Antibody Fv design against an arthropod KOW domain-containing protein

Target, the KOW domain-containing protein: MKRNPLVTSSRRKNRKRHFSAPSHIRRRLMSAPLSKELRQKYNVKTMPVRKDDEVQVVRGHYKGQAVGKVIQVYRKKFIIYIERIQREKANGASVYVGIHPSKVCTIHLI

Starting Fv, with each chain numbered sequentially: VH: DVQLQESGPGLVKPSQSLSLTCSVTGYSKTSSYNDSWIRQFPGNKLEWMGYIYSSGYTYFNPSLKSRFSITRDTSKNQFFLKLNSVTTEDTATYYCTRGEGSSTELLFWGQGTSVTVSS VL: DIQLTQTTSSLSASLGDRVTISCRASQDVNNYLNWYQQKPDGTVKLLIYYASKLASGVPSRFTASGSGRDYSLAISNLEQEDIATYFCQQGWSNPWTFGGGTKLEIK

Modelled complex:
């Protein structure tokens, strides 16, 4: 049952809206929580993730990995690549793992 | 530049707790850093014990099995080692270090302090 | 844990020589490999970071290279002050780990 008549319940339309959103909406979706120290310093709870910010993975498979620098922000796919957060392919090569910003905490802003 | 100095007792009895202080002086250009404890056993083996990041995030080497913790007093620019239930196998030279940001190299080292665990 | 192996534990060379110290990791460390010099008095100094980058104030006769699992430190034109033990350290994965060290002596 649809709870709000002003919004669509279509999964296809919701996915289309998400991935085709304007850049200011995509920026909000690419936001991560700030550490307690940063929240107190800047008086905000979240900030868009940028290249060279330092983040900690706090959720998901890679939770508890070291603090890493953001090496790439991939807004089209809503992922970031983080220094040292990689997986090993079958041929032994390492590749970066895409991490959604909701799974990290920003601990230093560039 | 940043300078680090370890202090604490050089002799600790088995089953007691080891406590060390690292005092940090000098001027750092960045507010983001990581502070580590490293120990060197007789025979030269180095073991990284863990760090505390400037945000307060910690990671402790699982080899220390919850006996180890790092705390800090940012107002005095100090961080501390506590190692519980020590044995003679904890006899080592203990170093404190600081790295910049999320970097993995240990850029600044203290002189080291020798700790002997003996009855 | 990533094990680092420095197969040569002790190395003897003459003043002016070039020496090479090896470090092999148990898995890829993707250039997150650092080198330290520990003098006989126990003081430790960073020489090289990120596999090949020279730390500030370190003479250019120190060079390093490597990738994947295999890394090396080279010291050219050996001087008396180079008497030390040299350690590699990986920063790829927690816990960070060190090699067993290579003691350099000048004969």

Every structure and binding outcome here is computed, not measured.

1. Q: Is heavy-chain Asn34Leu, in CDR-H1, predicted to be affinity-enhancing, affinity-reducing or neutral?

A: Affinity-reducing. Asn34 has no steady contact with the target, yet the leucine variant cannot be docked with confidence. The contacts do not explain the loss, and the starting design remains the parent.

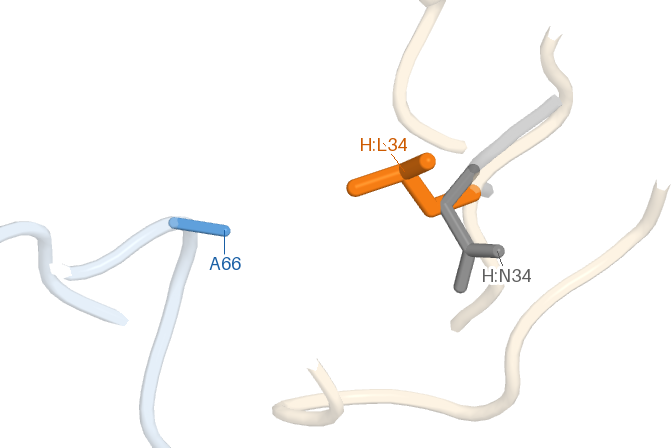
Heavy-chain Asn34Leu near target Ala66, with the old side chain in gray, the new one in orange and the target in blue. Only one of the repeated predictions is pictured each time, with dashes for its possible hydrogen bonds; only those that persist from model to model count as bonds in the text.

2. Q: Is heavy-chain Ser55Tyr, in CDR-H2, likely to gain or lose predicted affinity?

A: Likely to lose it. Ser55 rests against Ile107 in a target strand, whereas the variant finds no reliable binding position. An aromatic ring may need more room than this spot offers.

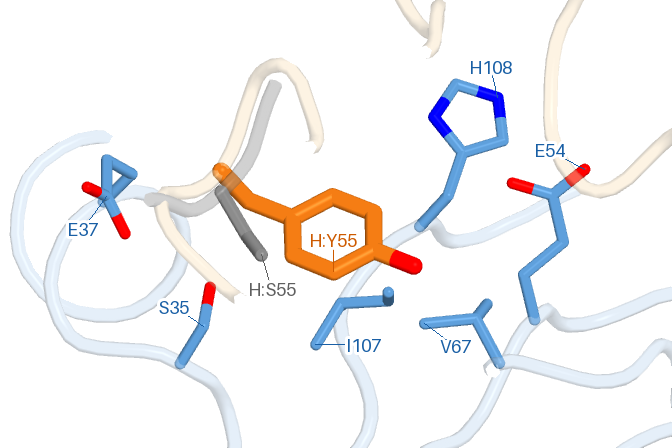
Heavy-chain Ser55Tyr laid onto the parent's pose, with target Glu54, Val67, Ile107 and His108.

3. Q: Claim: heavy-chain Ser55Asp is a better predicted binder than the parent. Agree or disagree?

A: Disagree; it is predicted to bind far worse, and its placement is uncertain. Aspartate would put a charge beside the target's hydrophobic Ile107 and near its acidic Glu37, both plausibly unwelcome.

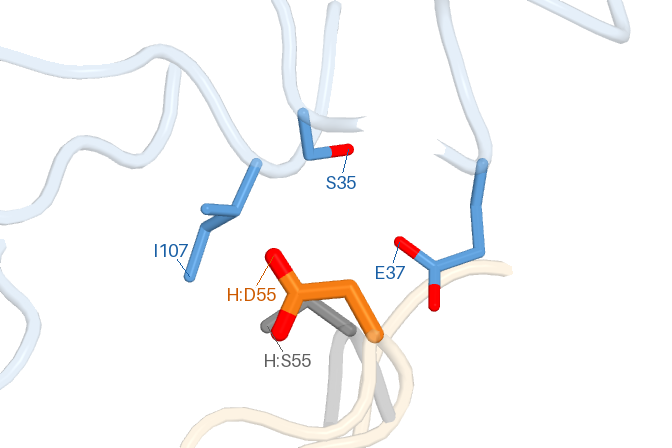
Heavy-chain Ser55Asp laid onto the parent's pose, with target Ser35, Glu37 and Ile107.

4. Q: Heavy-chain Ser55Gln + light-chain Tyr32Phe: keep or toss, on predicted binding?

A: Toss; modelled binding worsens sharply, with no trustworthy pose. Light-chain Tyr32, in CDR-L1, hydrogen-bonds to target Glu83 and lies against Arg84, and phenylalanine lacks the hydroxyl for that bond. Glutamine again enlarges heavy-chain position 55. Either swap could be responsible.

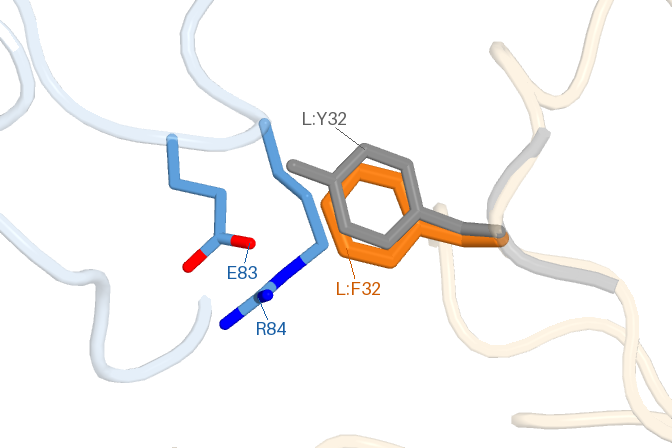
Light-chain Tyr32Phe laid onto the parent's pose, with target Glu83 and Arg84.

5. Q: How does heavy-chain Gly101Met + light-chain Asn94Tyr classify: predicted to enhance affinity, reduce it or leave it alone?

A: Predicted to reduce it greatly. Gly101, in CDR-H3, only grazes target Glu54, while Asn94, in CDR-L3, brushes target Gln65 and Ala66. The variant has no convincing placement. Added bulk may crowd either site, but this round cannot say which.

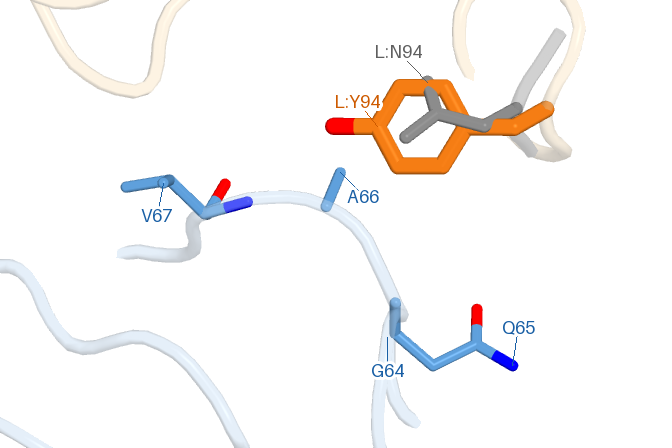
Light-chain Asn94Tyr laid onto the parent's pose, with target Gly64, Gln65, Ala66 and Val67.

6. Q: Should heavy-chain Ser102His, in CDR-H3, be expected to gain or lose affinity?

A: Expect a large loss. Ser102 makes backbone hydrogen bonds with target Glu54 and Arg84 and nestles against Glu54, Val67 and Gly68. Histidine yields no dependable pose, suggesting that this close approach leaves no space for a ring.

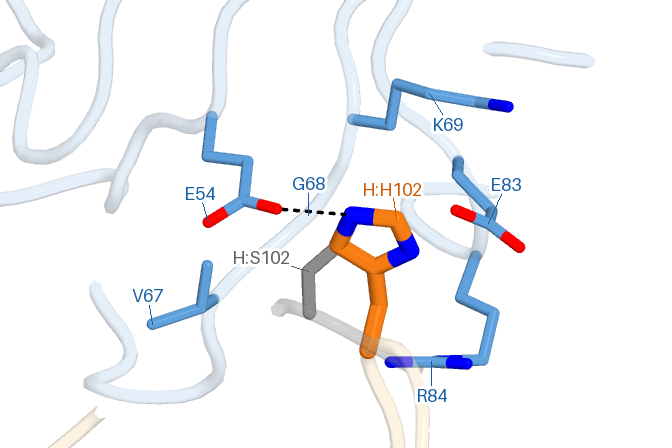
Heavy-chain Ser102His among target Glu54, Val67, Gly68, Lys69, Glu83 and Arg84.

7. Q: Claim: light-chain Tyr32Glu outbinds the parent in the model. Agree or disagree?

A: Disagree; modelled binding is weaker and the pose unresolved. Glutamate might pair with target Arg84, but it also brings negative charge toward Glu83, the tyrosine's hydrogen-bond partner. Repulsion may outweigh attraction.

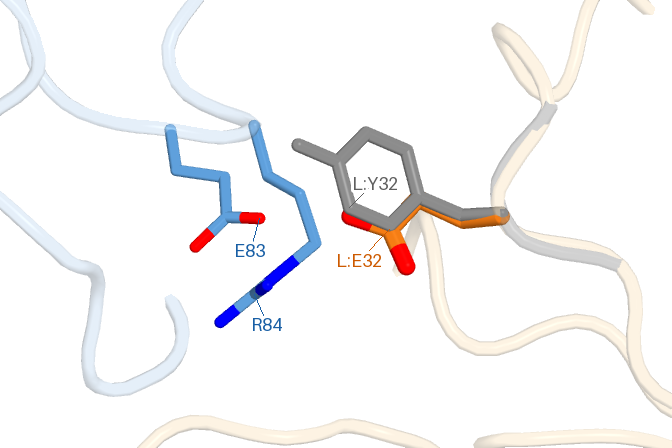
Light-chain Tyr32Glu laid onto the parent's pose, with target Glu83 and Arg84.

8. Q: Heavy-chain Ser102Trp: keep or toss, going by computed binding?

A: Toss; computed binding is far worse, again without a credible pose. Like histidine, tryptophan probably cannot fit where serine tucks against target Glu54, Val67 and Gly68.

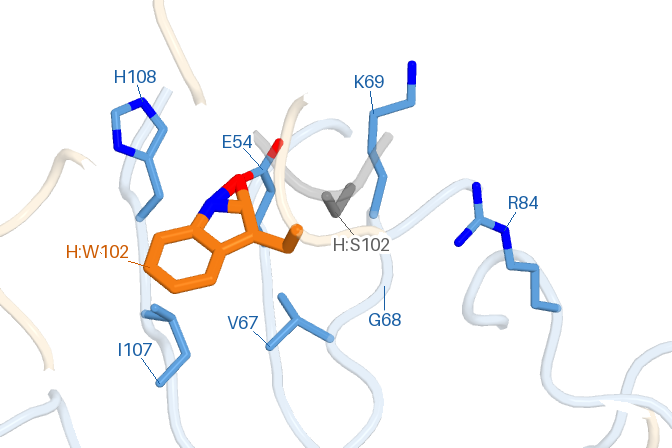
Heavy-chain Ser102Trp with target Glu54, Val67, Gly68, Arg84 and their neighbours.

9. Q: Is heavy-chain Tyr57Phe + light-chain Tyr32Val predicted to be affinity-enhancing, affinity-reducing or neutral?

A: Affinity-enhancing, and this variant becomes the parent. In CDR-H2, Tyr57 lies against target Gln56 and Val67, whereas Phe57 meets Ile107. Light-chain Val32 gives up the hydrogen bond to target Glu83 but still touches Arg84.

Elsewhere, heavy-chain Tyr53 gains contact with target Glu54, light-chain Tyr50 with Arg84, and light-chain Trp92 with Ile85. The less polar pair may let the loops settle more closely, though neither swap can be credited alone.

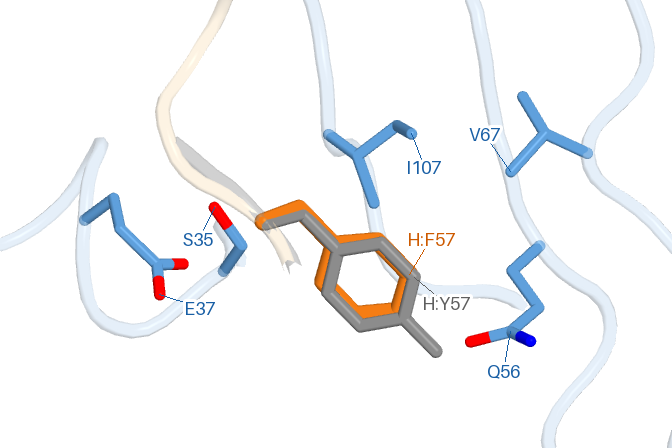
Heavy-chain Tyr57Phe, with the old binder laid onto the new pose beside target Gln56, Val67 and Ile107.

10. Q: Is heavy-chain Thr104Glu, in CDR-H3, likely to gain or lose predicted affinity?

A: Likely to lose a great deal. Thr104 only skims target Ala66 and Arg84, while glutamate presses against Arg84 and forms a salt bridge with it. The new contacts do not explain the drop. Possibly, stripping water from the carboxylate costs more than the bridge repays.

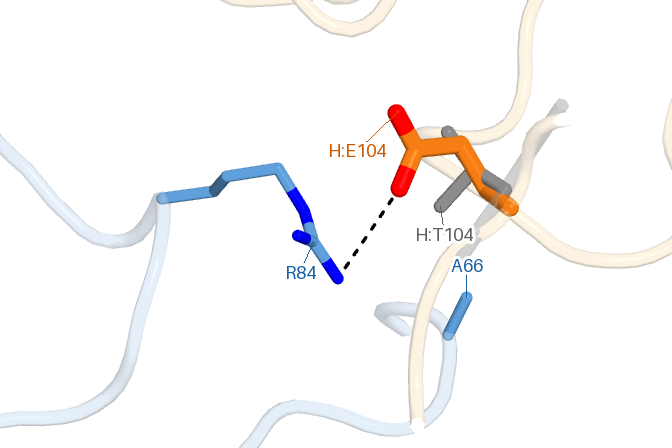
Heavy-chain Thr104Glu with target Ala66 and Arg84.

11. Q: Claim: light-chain Tyr50Val, in CDR-L2, improves on the parent's predicted binding. Agree or disagree?

A: Disagree; predicted binding is much weaker. Tyr50 lies against target Arg84, and valine makes no lasting target contact. A broad aromatic face suits arginine's flat, charged end, and valine is probably too short to reach it from here.

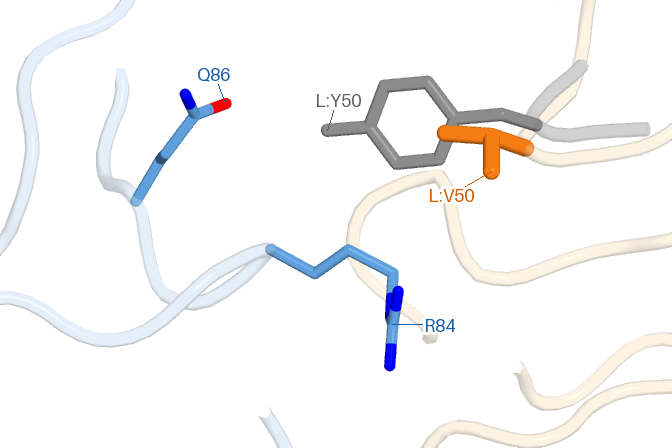
Light-chain Tyr50Val with target Arg84 and Gln86.

12. Q: Heavy-chain Gly56Gln, in CDR-H2: keep or toss, on predicted binding?

A: Either; predicted binding is about the same, so the parent keeps glycine. Gly56 hardly reaches Glu37 in a target helix, while glutamine leans on it. The position seems to have spare room, but filling it earns nothing evident.

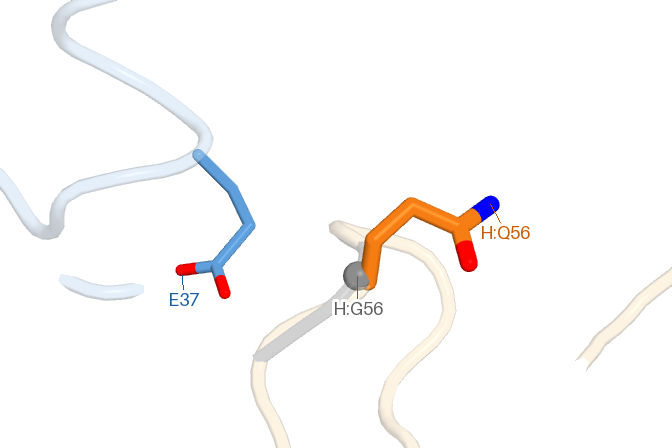
Heavy-chain Gly56Gln with target Glu37.

13. Q: Does the model class light-chain Trp96Phe, in CDR-L3, as affinity-enhancing, affinity-reducing or neutral?

A: Affinity-enhancing, so Phe96 joins the parent. Both rings contact target Ala66, leaving the gain unexplained by contacts. The smaller, wholly nonpolar ring may simply fit better beside alanine's methyl group.

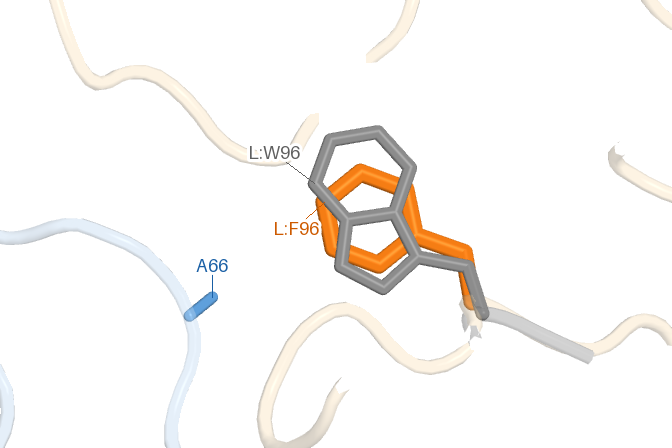
Light-chain Trp96Phe with target Ala66.

14. Q: Should heavy-chain Ser32Gly + light-chain Val32Tyr be expected to gain or lose affinity?

A: Expect a large loss. Heavy-chain Ser32, in CDR-H1, hydrogen-bonds to target Glu54 and touches His108, and glycine keeps neither contact. Light-chain Tyr32 recovers its hydrogen bond to target Glu83 and lies against Glu83 and Arg84.

The pose also moves. Heavy-chain Ser55 loses a hydrogen bond to the target's Ile107 backbone, light-chain Tyr50 leaves Arg84, and light-chain Trp92 leaves Tyr62. The missing serine, the bulkier tyrosine or both could be responsible.

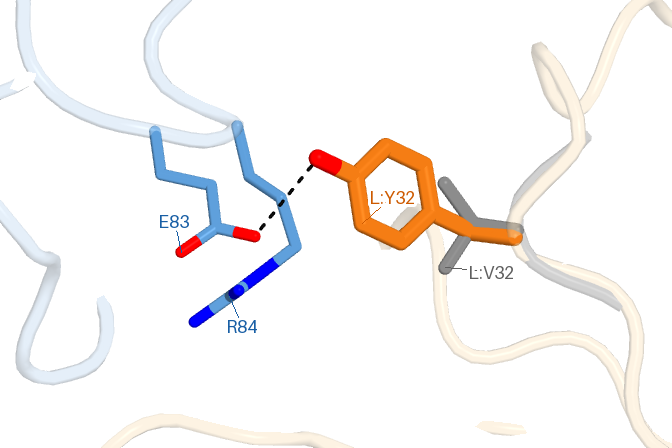
Light-chain Val32Tyr, with the old binder laid onto the new pose beside target Glu83 and Arg84.

15. Q: Claim: light-chain Asn94Leu is a better predicted binder than the parent. Agree or disagree?

A: Agree, it is predicted to bind better, and Leu94 is carried forward. The backbone-to-backbone hydrogen bond with target Gly64 survives, and leucine adds contact with Ala66. A medium-sized nonpolar side chain plausibly covers that alanine better than an amide does. Tyrosine in round 5 was bulkier and came with another swap.

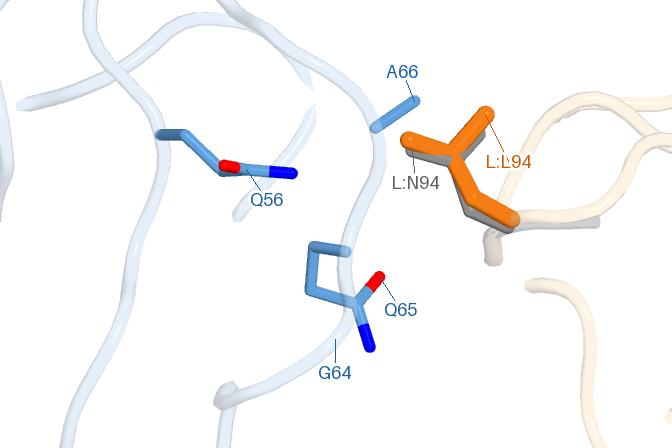
Light-chain Asn94Leu with target Gln56, Gly64, Gln65 and Ala66.

16. Q: Heavy-chain Phe57Glu: keep or toss, going by computed binding?

A: Toss; computed binding worsens. Phe57 contacts target Ile107. Glutamate retains that contact, reaches Ser35 and Glu37, and hydrogen-bonds to Ser35 and the backbone of Lys36 and Glu37. Heavy-chain Tyr53 also gains a hydrogen bond to target Glu54. These additions apparently fail to offset losing the ring and placing a charge beside the target's acidic Glu37.

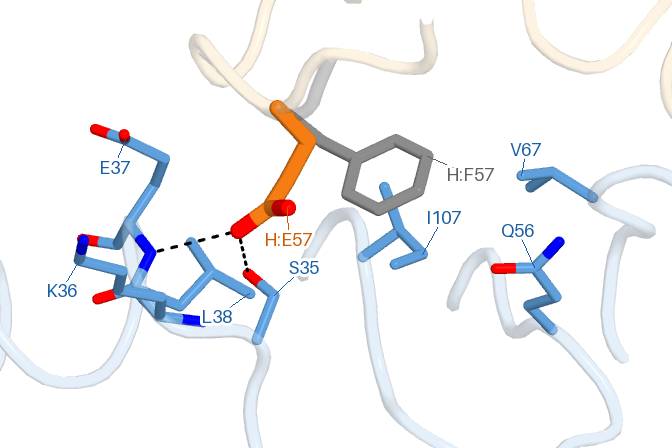
Heavy-chain Phe57Glu with target Ser35, Lys36, Glu37 and Ile107.

17. Q: Is heavy-chain Phe57Tyr predicted to be affinity-enhancing, affinity-reducing or neutral?

A: Neutral, and the parent keeps phenylalanine. Tyrosine preserves the contact with target Ile107 and adds a hydrogen bond to Gln56, so the ring seems to matter more than the hydroxyl. This hints that light-chain Val32 drives the gain in round 9, although the parent has changed since.

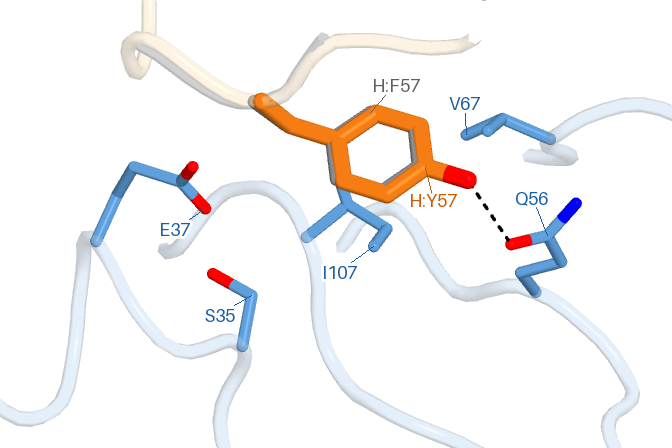
Heavy-chain Phe57Tyr with target Gln56, Val67 and Ile107.

The best design overall comes from round 15 and carries heavy-chain Tyr57Phe and light-chain Tyr32Val + Asn94Leu + Trp96Phe. It is predicted to bind far better than the starting design, with moderate confidence in the modelled interface.

Final Fv: VH: DVQLQESGPGLVKPSQSLSLTCSVTGYSKTSSYNDSWIRQFPGNKLEWMGYIYSSGFTYFNPSLKSRFSITRDTSKNQFFLKLNSVTTEDTATYYCTRGEGSSTELLFWGQGTSVTVSS VL: DIQLTQTTSSLSASLGDRVTISCRASQDVNNVLNWYQQKPDGTVKLLIYYASKLASGVPSRFTASGSGRDYSLAISNLEQEDIATYFCQQGWSLPFTFGGGTKLEIK

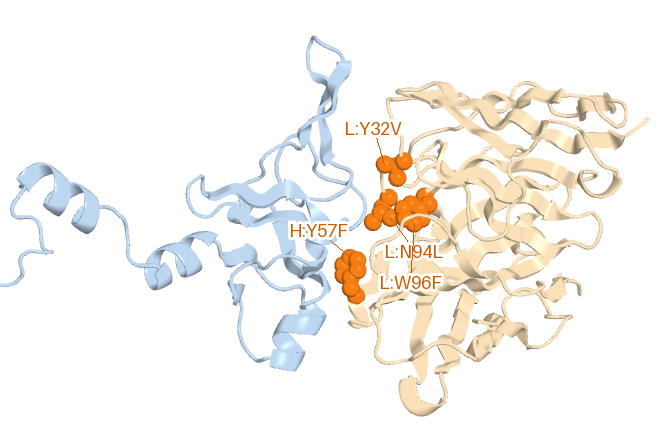
The final complex, with the target in pale blue, the binder in pale orange and side chains that differ from the start as orange spheres.

On the heavy chain, the predictions favor small serines where the fit looks tight: Ser102 against target Glu54, Val67 and Gly68, Ser55 at the backbone of Ile107, and probably Ser32 at Glu54 and His108. Target Ile107 suits aromatic neighbours, here heavy-chain Tyr53 and either phenylalanine or tyrosine at position 57.

On the light chain, they favor largely nonpolar packing. Tyr50 and probably a compact Val32 suit target Arg84, while Leu94 and Phe96 cover Ala66. Light-chain Trp92 rests on target Tyr62, Gln65 and Ile85, and hydrogen bonds tie CDR-L3 to the backbone of Gly64 and Ala66.

The predictions argue against rings at heavy-chain 55 and 102, leucine at heavy-chain 34, and valine at light-chain 50. They also disfavor acidic side chains at heavy-chain 55, 57 and 104 and light-chain 32, even where these add hydrogen bonds or a salt bridge.